The target is a STAS domain-containing protein from Sphingomonadales, possibly just one domain of it. The site is a helical surface where the target's F18, L25 and V51 lie among small alanines and the polar R15, N22 and Q50. The binder is a nanobody, numbered sequentially along its chain rather than by an antibody scheme.

Target sequence: MADRLLVAPSTLTVRTVFTFANQILADIADSPSLELDLTECEELDLAALQVISAARSHAFDVGKTLTLSQPAQGALRSVLDRAGFTSDLSPADVDFWFHGEYPQ

Starting nanobody: QVQLQESGGGLVQAGGSLRLSCAASGSTSSINAMGWYRQAPGKQRELLASIIQGIITIYADSVKDRFTISRDNAKNTVYLQINSLKPEDTAVYYCNSLTQDRSGNIYDYWGQGTQVTVSS

All structures and effects described here are computed predictions of the interface, not measurements. Each variant is built on and compared with the template, the best design so far.

What happens with the binder replacements I31R in CDR1 and I56L in CDR2? I31 has no steady partner, while I56 rests against the target's L25, V51 and A54. Computed binding goes up sharply, and this variant becomes the template. R31 reaches the target's N22, and L56 trades V51 for A55. In CDR3, Q100 and I106 now meet the target's F18, and Q100 hydrogen-bonds to its N22, although N32, S50 and Q53 lose some packing. The gain may reflect this resettling, and neither replacement can claim it alone.

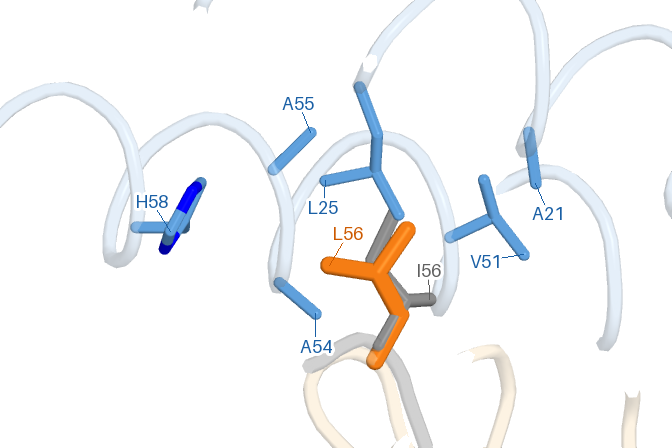
I56L, with the old side chain gray, the new one orange, and target residues including L25, A54 and A55 blue. The close-ups each come from a single predicted structure, whose polar contacts are dashed; the description keeps to bonds found in a majority of the models.

How does L56T with D108E fare? L56 lies on the target's L25, A54 and A55, and D108 in CDR3 forms a salt bridge with its R15. The modelled interface deteriorates badly, leaving no reliable pose. Threonine probably covers the greasy patch poorly, and glutamate's extra length may misplace the charge.

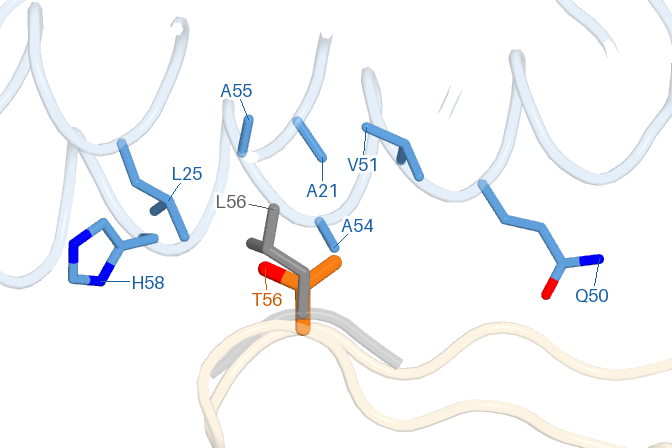
L56T laid onto the template's pose, near the target's L25, A54 and A55.

What about R31N, Q53S, L56I and T57I? R31 touches the target's N22, and Q53 in CDR2 hydrogen-bonds to N22 and leans on L25. L56 covers the target's L25 patch, while T57 grazes Q50 and A54. The set is predicted to impair binding greatly. N31 has no steady partner, S53 keeps the bond but loses L25, I56 swaps A55 for V51, and I57 only brushes Q50. The shorter side chains at 31 and 53 plausibly give up useful packing.

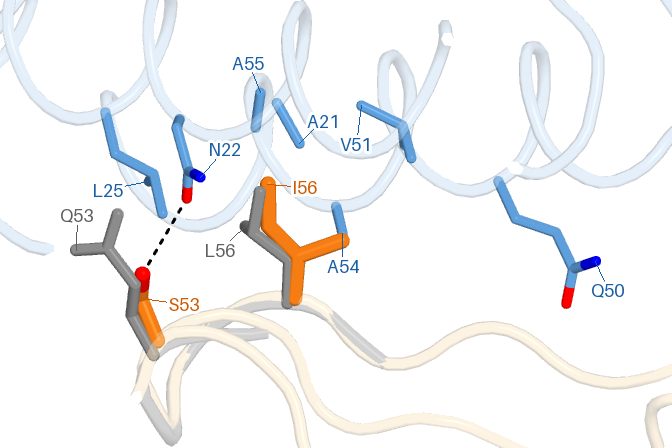
L56I and Q53S beside the target's N22, L25 and V51.

Now consider N32T, I52V, Y59W and I106L: what follows? N32 skims the target's F18, I52 contacts F18 and A21, the Y59 backbone hydrogen-bonds to Q50, and I106 meets R15 and F18. Computed binding goes down steeply, and the pose becomes uncertain. Even conservative replacements at 52 and 106 may loosen the fit around that ring.

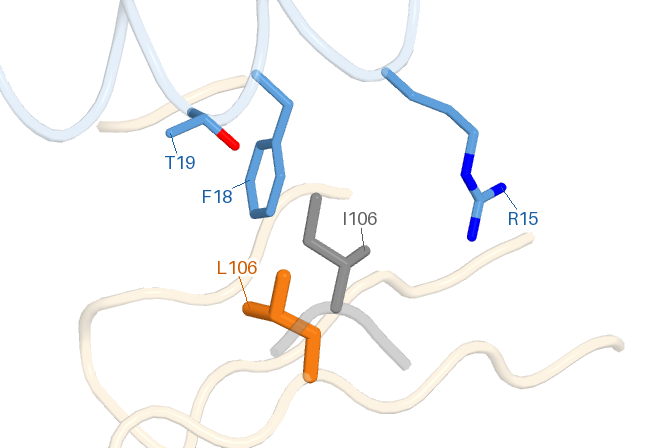
I106L laid onto the template's pose, by the target's R15 and F18.

Where do R31S, N32L, I58H and I106A lead? The old residues touch the target's N22, F18, Q50 and R15 with F18, respectively, N32 only lightly. The variant is predicted to destabilize the complex severely, and no dependable arrangement emerges. Serine and alanine may be too short to reach the former partners.

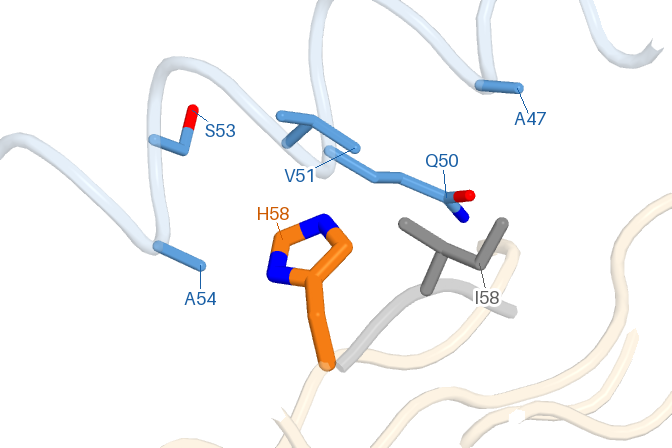
I58H near the target's A47, Q50 and V51.

What is the effect of I55L, Y59V, T99G and D108A? I55 in CDR2 sits against the target's L25 and H58, Y59 bonds to Q50, T99 in CDR3 grazes F18, and D108 pairs with R15. The modelled interface deteriorates greatly, with no trustworthy placement. Alanine cannot form the salt bridge, and glycine may slacken CDR3.

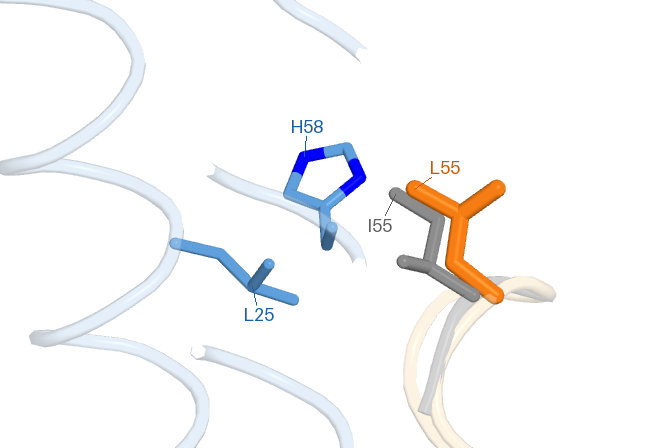
I55L laid onto the template's pose, beside the target's L25 and H58.

What if two charges are reversed, with R31D and D108K? R31 touches the target's N22, and D108 pairs with its R15. Computed binding goes down a long way. D31 contacts the target's F18 and hydrogen-bonds to N22, but K108 finds no steady partner. The binder also loses Q100's bond to N22, I106's contact with F18 and L56's with A55. A positive charge near the target's R15 is a likely liability, which the new hydrogen bond evidently does not offset.

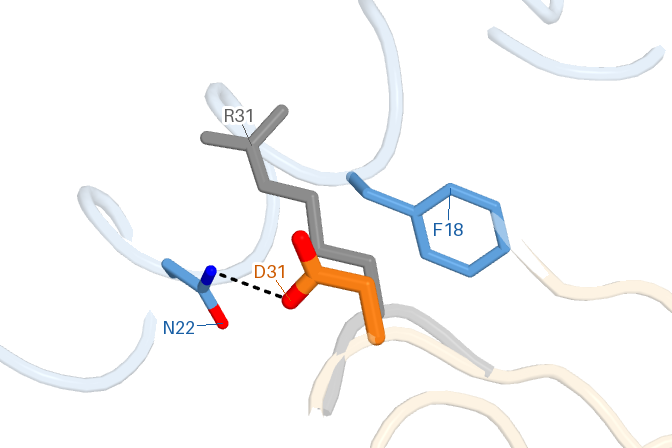
R31D by the target's F18 and N22, with the old binder laid onto the new pose.

How do A33W, L98W, T99L and Q100H play out? All four old residues touch the target's F18, T99 faintly, and Q100 also bonds to N22. They are predicted to impair binding heavily, and the pose is unresolved. Two tryptophans probably overcrowd a ring that is already surrounded.

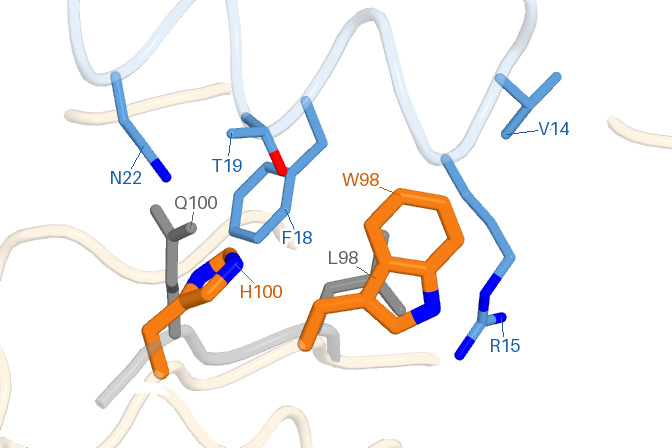
Q100H and L98W laid onto the template's pose, near the target's F18 and N22.

And A33S, I55L, I58H and Y59R? A33 in CDR1 meets the target's F18, I55 its L25 and H58, and both I58 and Y59 its Q50. The modelled interface deteriorates markedly, with no credible pose. Added polarity at 33 and 58 may suit these packing positions poorly.

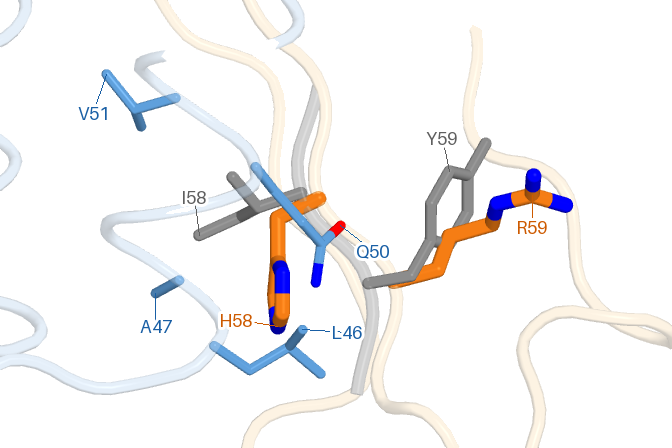
I58H and Y59R laid onto the template's pose, by the target's L46 and Q50.

What comes of R31I, Q53S, I55F and L56I? R31 and Q53 engage the target's N22, while Q53, I55 and L56 surround its L25. Computed binding goes down substantially, and the nanobody cannot be placed reliably. Restoring the starting residues at 31 and 56 probably forfeits the earlier gain, and the other two replacements may add to the cost.

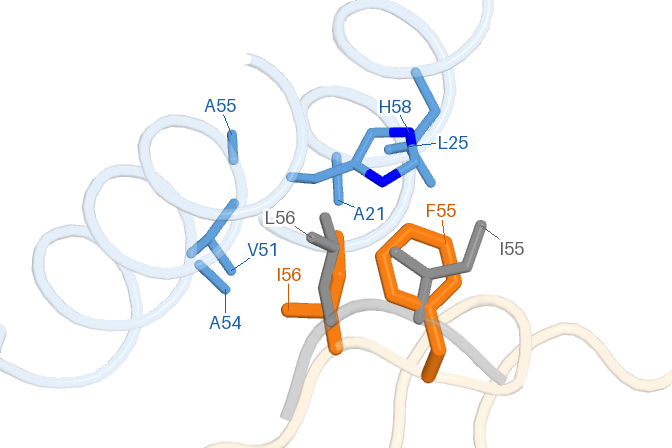
L56I and I55F near the target's L25, A55 and H58.

What do R31T, A33W, I52W and T99R do? R31 contacts the target's N22, and the other three its F18, with T99 marginal and I52 also reaching A21. A large destabilization of the complex is predicted, with no settled pose. Again, two tryptophans may demand more room than this region offers.

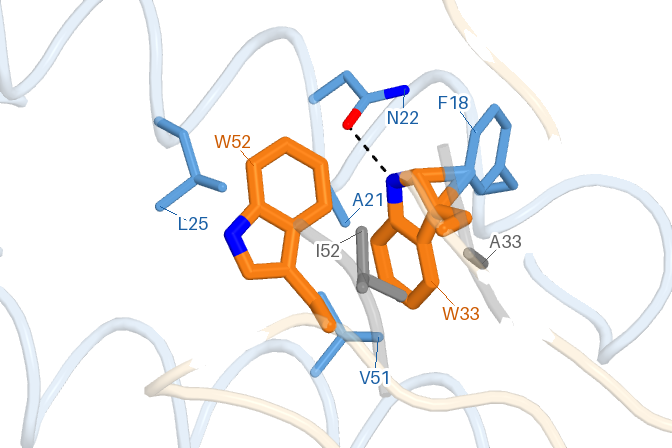
I52W and A33W around the target's F18 and A21.

How does the pair R31S and I58Q compare? R31 lies against the target's N22, and I58 against its Q50. The modelled interface deteriorates sharply, and its geometry is uncertain. Both partners are polar, but their contacts here are packing contacts, which a short serine and a flexible glutamine may not reproduce.

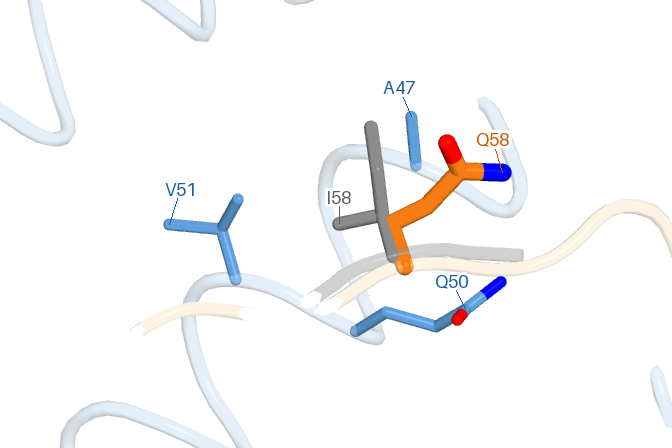
I58Q laid onto the template's pose, beside the target's A47 and Q50.

What results from A33P, L56S, I106R and D108K? A33 and I106 touch the target's F18, L56 its L25 patch, and I106 and D108 its R15. Computed binding goes down drastically, without a convincing pose. Two positive charges likely repel the target's R15, while serine offers little to the nonpolar patch.

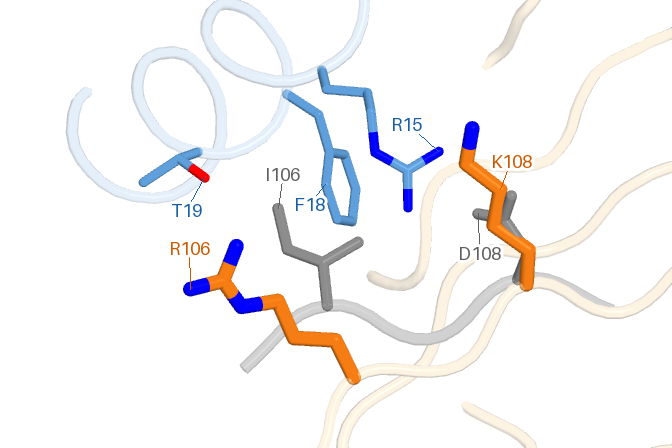
I106R and D108K laid onto the template's pose, by the target's R15 and F18.

What happens with L56F, T57I, Y59H and T99V? L56 contacts the target's L25, A54 and A55, T57 skims Q50 and A54, Y59 bonds to Q50, and T99 skims F18. The modelled interface improves, and this variant becomes the template. F56 keeps leucine's partners and adds the target's A21, I24, V51 and H58. H59 retains the backbone bond, while I57 and V99 remain peripheral. The ring filling a hollow between helices is the likeliest explanation, though it is not tested alone.

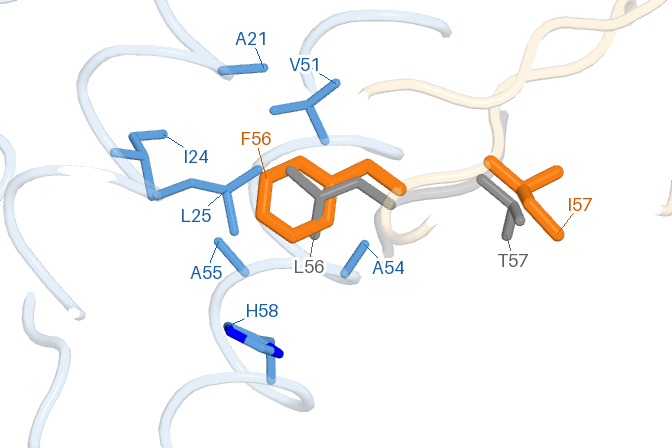
L56F and T57I, with the target's A21, I24, L25, V51, A54, A55 and H58.

Where do R31Q, F56Y, I58A and V99S take the design? R31 touches the target's N22, F56 occupies the hollow, I58 meets the target's A47 and Q50, and V99 grazes F18. They are predicted to impair binding severely, leaving the pose in doubt. Tyrosine's hydroxyl may fit poorly among nonpolar groups, and alanine at 58 offers less packing surface.

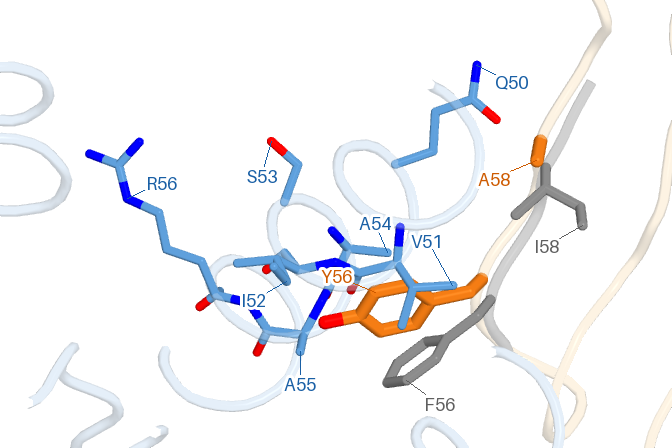
F56Y and I58A laid onto the template's pose, near the target's Q50, V51 and A54.

What about R31V and N32L, both in CDR1? R31 contacts the target's N22, while N32 only brushes its F18. Computed binding goes down strongly, with no reliable pose. Valine lacks arginine's reach, and replacing asparagine may alter the loop's shape.

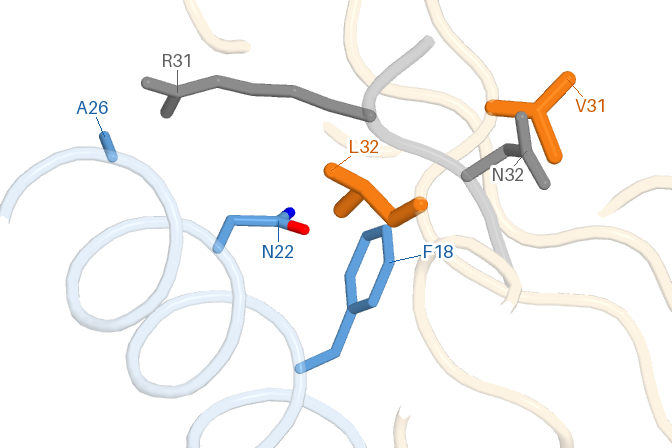
R31V and N32L laid onto the template's pose, by the target's F18 and N22.

How do R31L, Q53N, I57T and H59Y fare? R31 and Q53 engage the target's N22, Q53 also touches L25, I57 grazes Q50, and H59 bonds to it. The modelled interface deteriorates considerably. N53, T57 and Y59 preserve those contacts, and N32 settles against the target's F18. However, L31 has no steady partner, and F56 loses the target's I24 and H58, suggesting that changes elsewhere can unseat the ring.

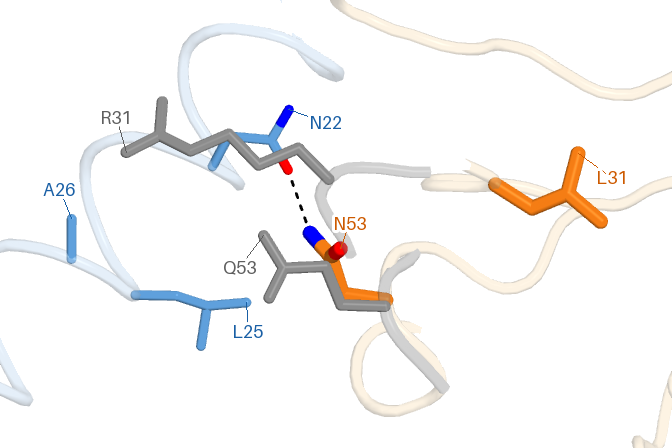
Q53N and R31L near the target's N22 and L25.

What follows from H59Q, L98W, Q100L and I106W? H59 bonds to the target's Q50, the three CDR3 residues meet F18, Q100 also bonds to N22, and I106 touches R15. The variant is predicted to destabilize the complex greatly, and its pose is unclear. Leucine's side chain cannot hydrogen-bond, and the tryptophans probably crowd the target's F18.

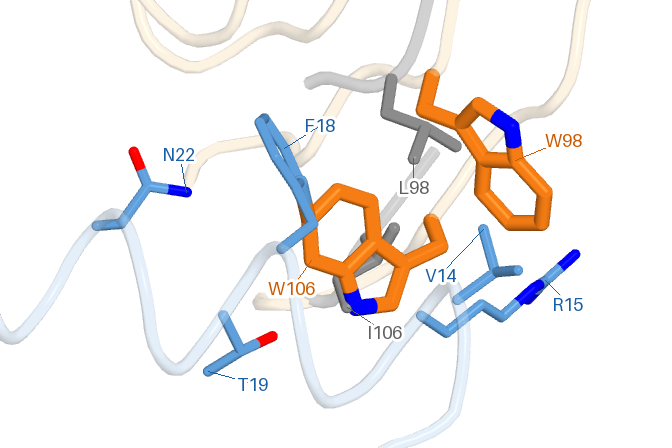
I106W and L98W around the target's R15 and F18.

What is the effect of F56L with I58Y? F56 fills the hollow, and I58 rests on the target's A47 and Q50. Computed binding goes down steeply. The pose shifts: L56 loses the target's A21, I24 and V51, while Y58 touches its Q50 and S53. The binder's I52 trades A21 for V51 and I106 gains V14, but R31 leaves N22, H59 loses its bond, and framework D61 approaches the target's like-charged D93. A smaller anchor beside a bulkier neighbor may tip the nanobody.

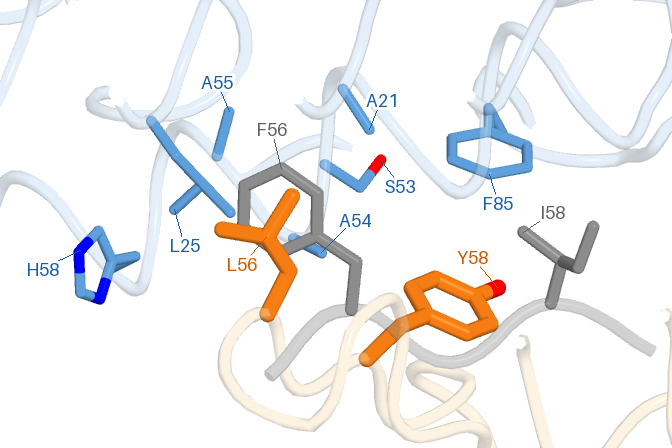
F56L and I58Y near the target's L25, S53, A54 and H58.

The best design overall carries I31R, I56F, T57I, Y59H and T99V relative to the start. Its computed binding is far better, and its interface is predicted with confidence.

Final nanobody: QVQLQESGGGLVQAGGSLRLSCAASGSTSSRNAMGWYRQAPGKQRELLASIIQGIFIIHADSVKDRFTISRDNAKNTVYLQINSLKPEDTAVYYCNSLVQDRSGNIYDYWGQGTQVTVSS

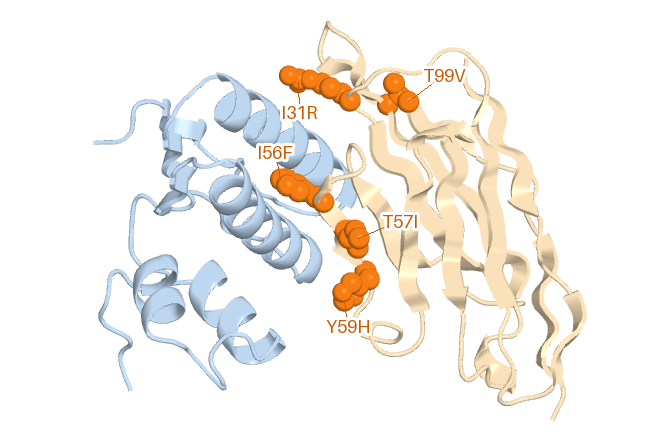
The final complex, with the target pale blue, the binder pale orange and the side chains that differ from the start as orange spheres.

What does this target want from a binder? The predictions favor phenylalanine at binder position 56 in the hollow by the target's L25, V51 and A55, flanked by nonpolar I55 and I58. Around the target's F18, they favor a small A33 and aliphatic I52, L98 and I106. The target's N22 is served by a long R31 and by hydrogen bonds from Q53 and Q100, and its R15 by acidic D108. Position 59 bonds to the target's Q50 through its backbone, with either tyrosine or histidine.

The predictions discourage tryptophans around the target's F18, positive charges near its R15, small polar residues at binder position 56, and replacing R31. Because every variant combines replacements, these single-position preferences remain inferences.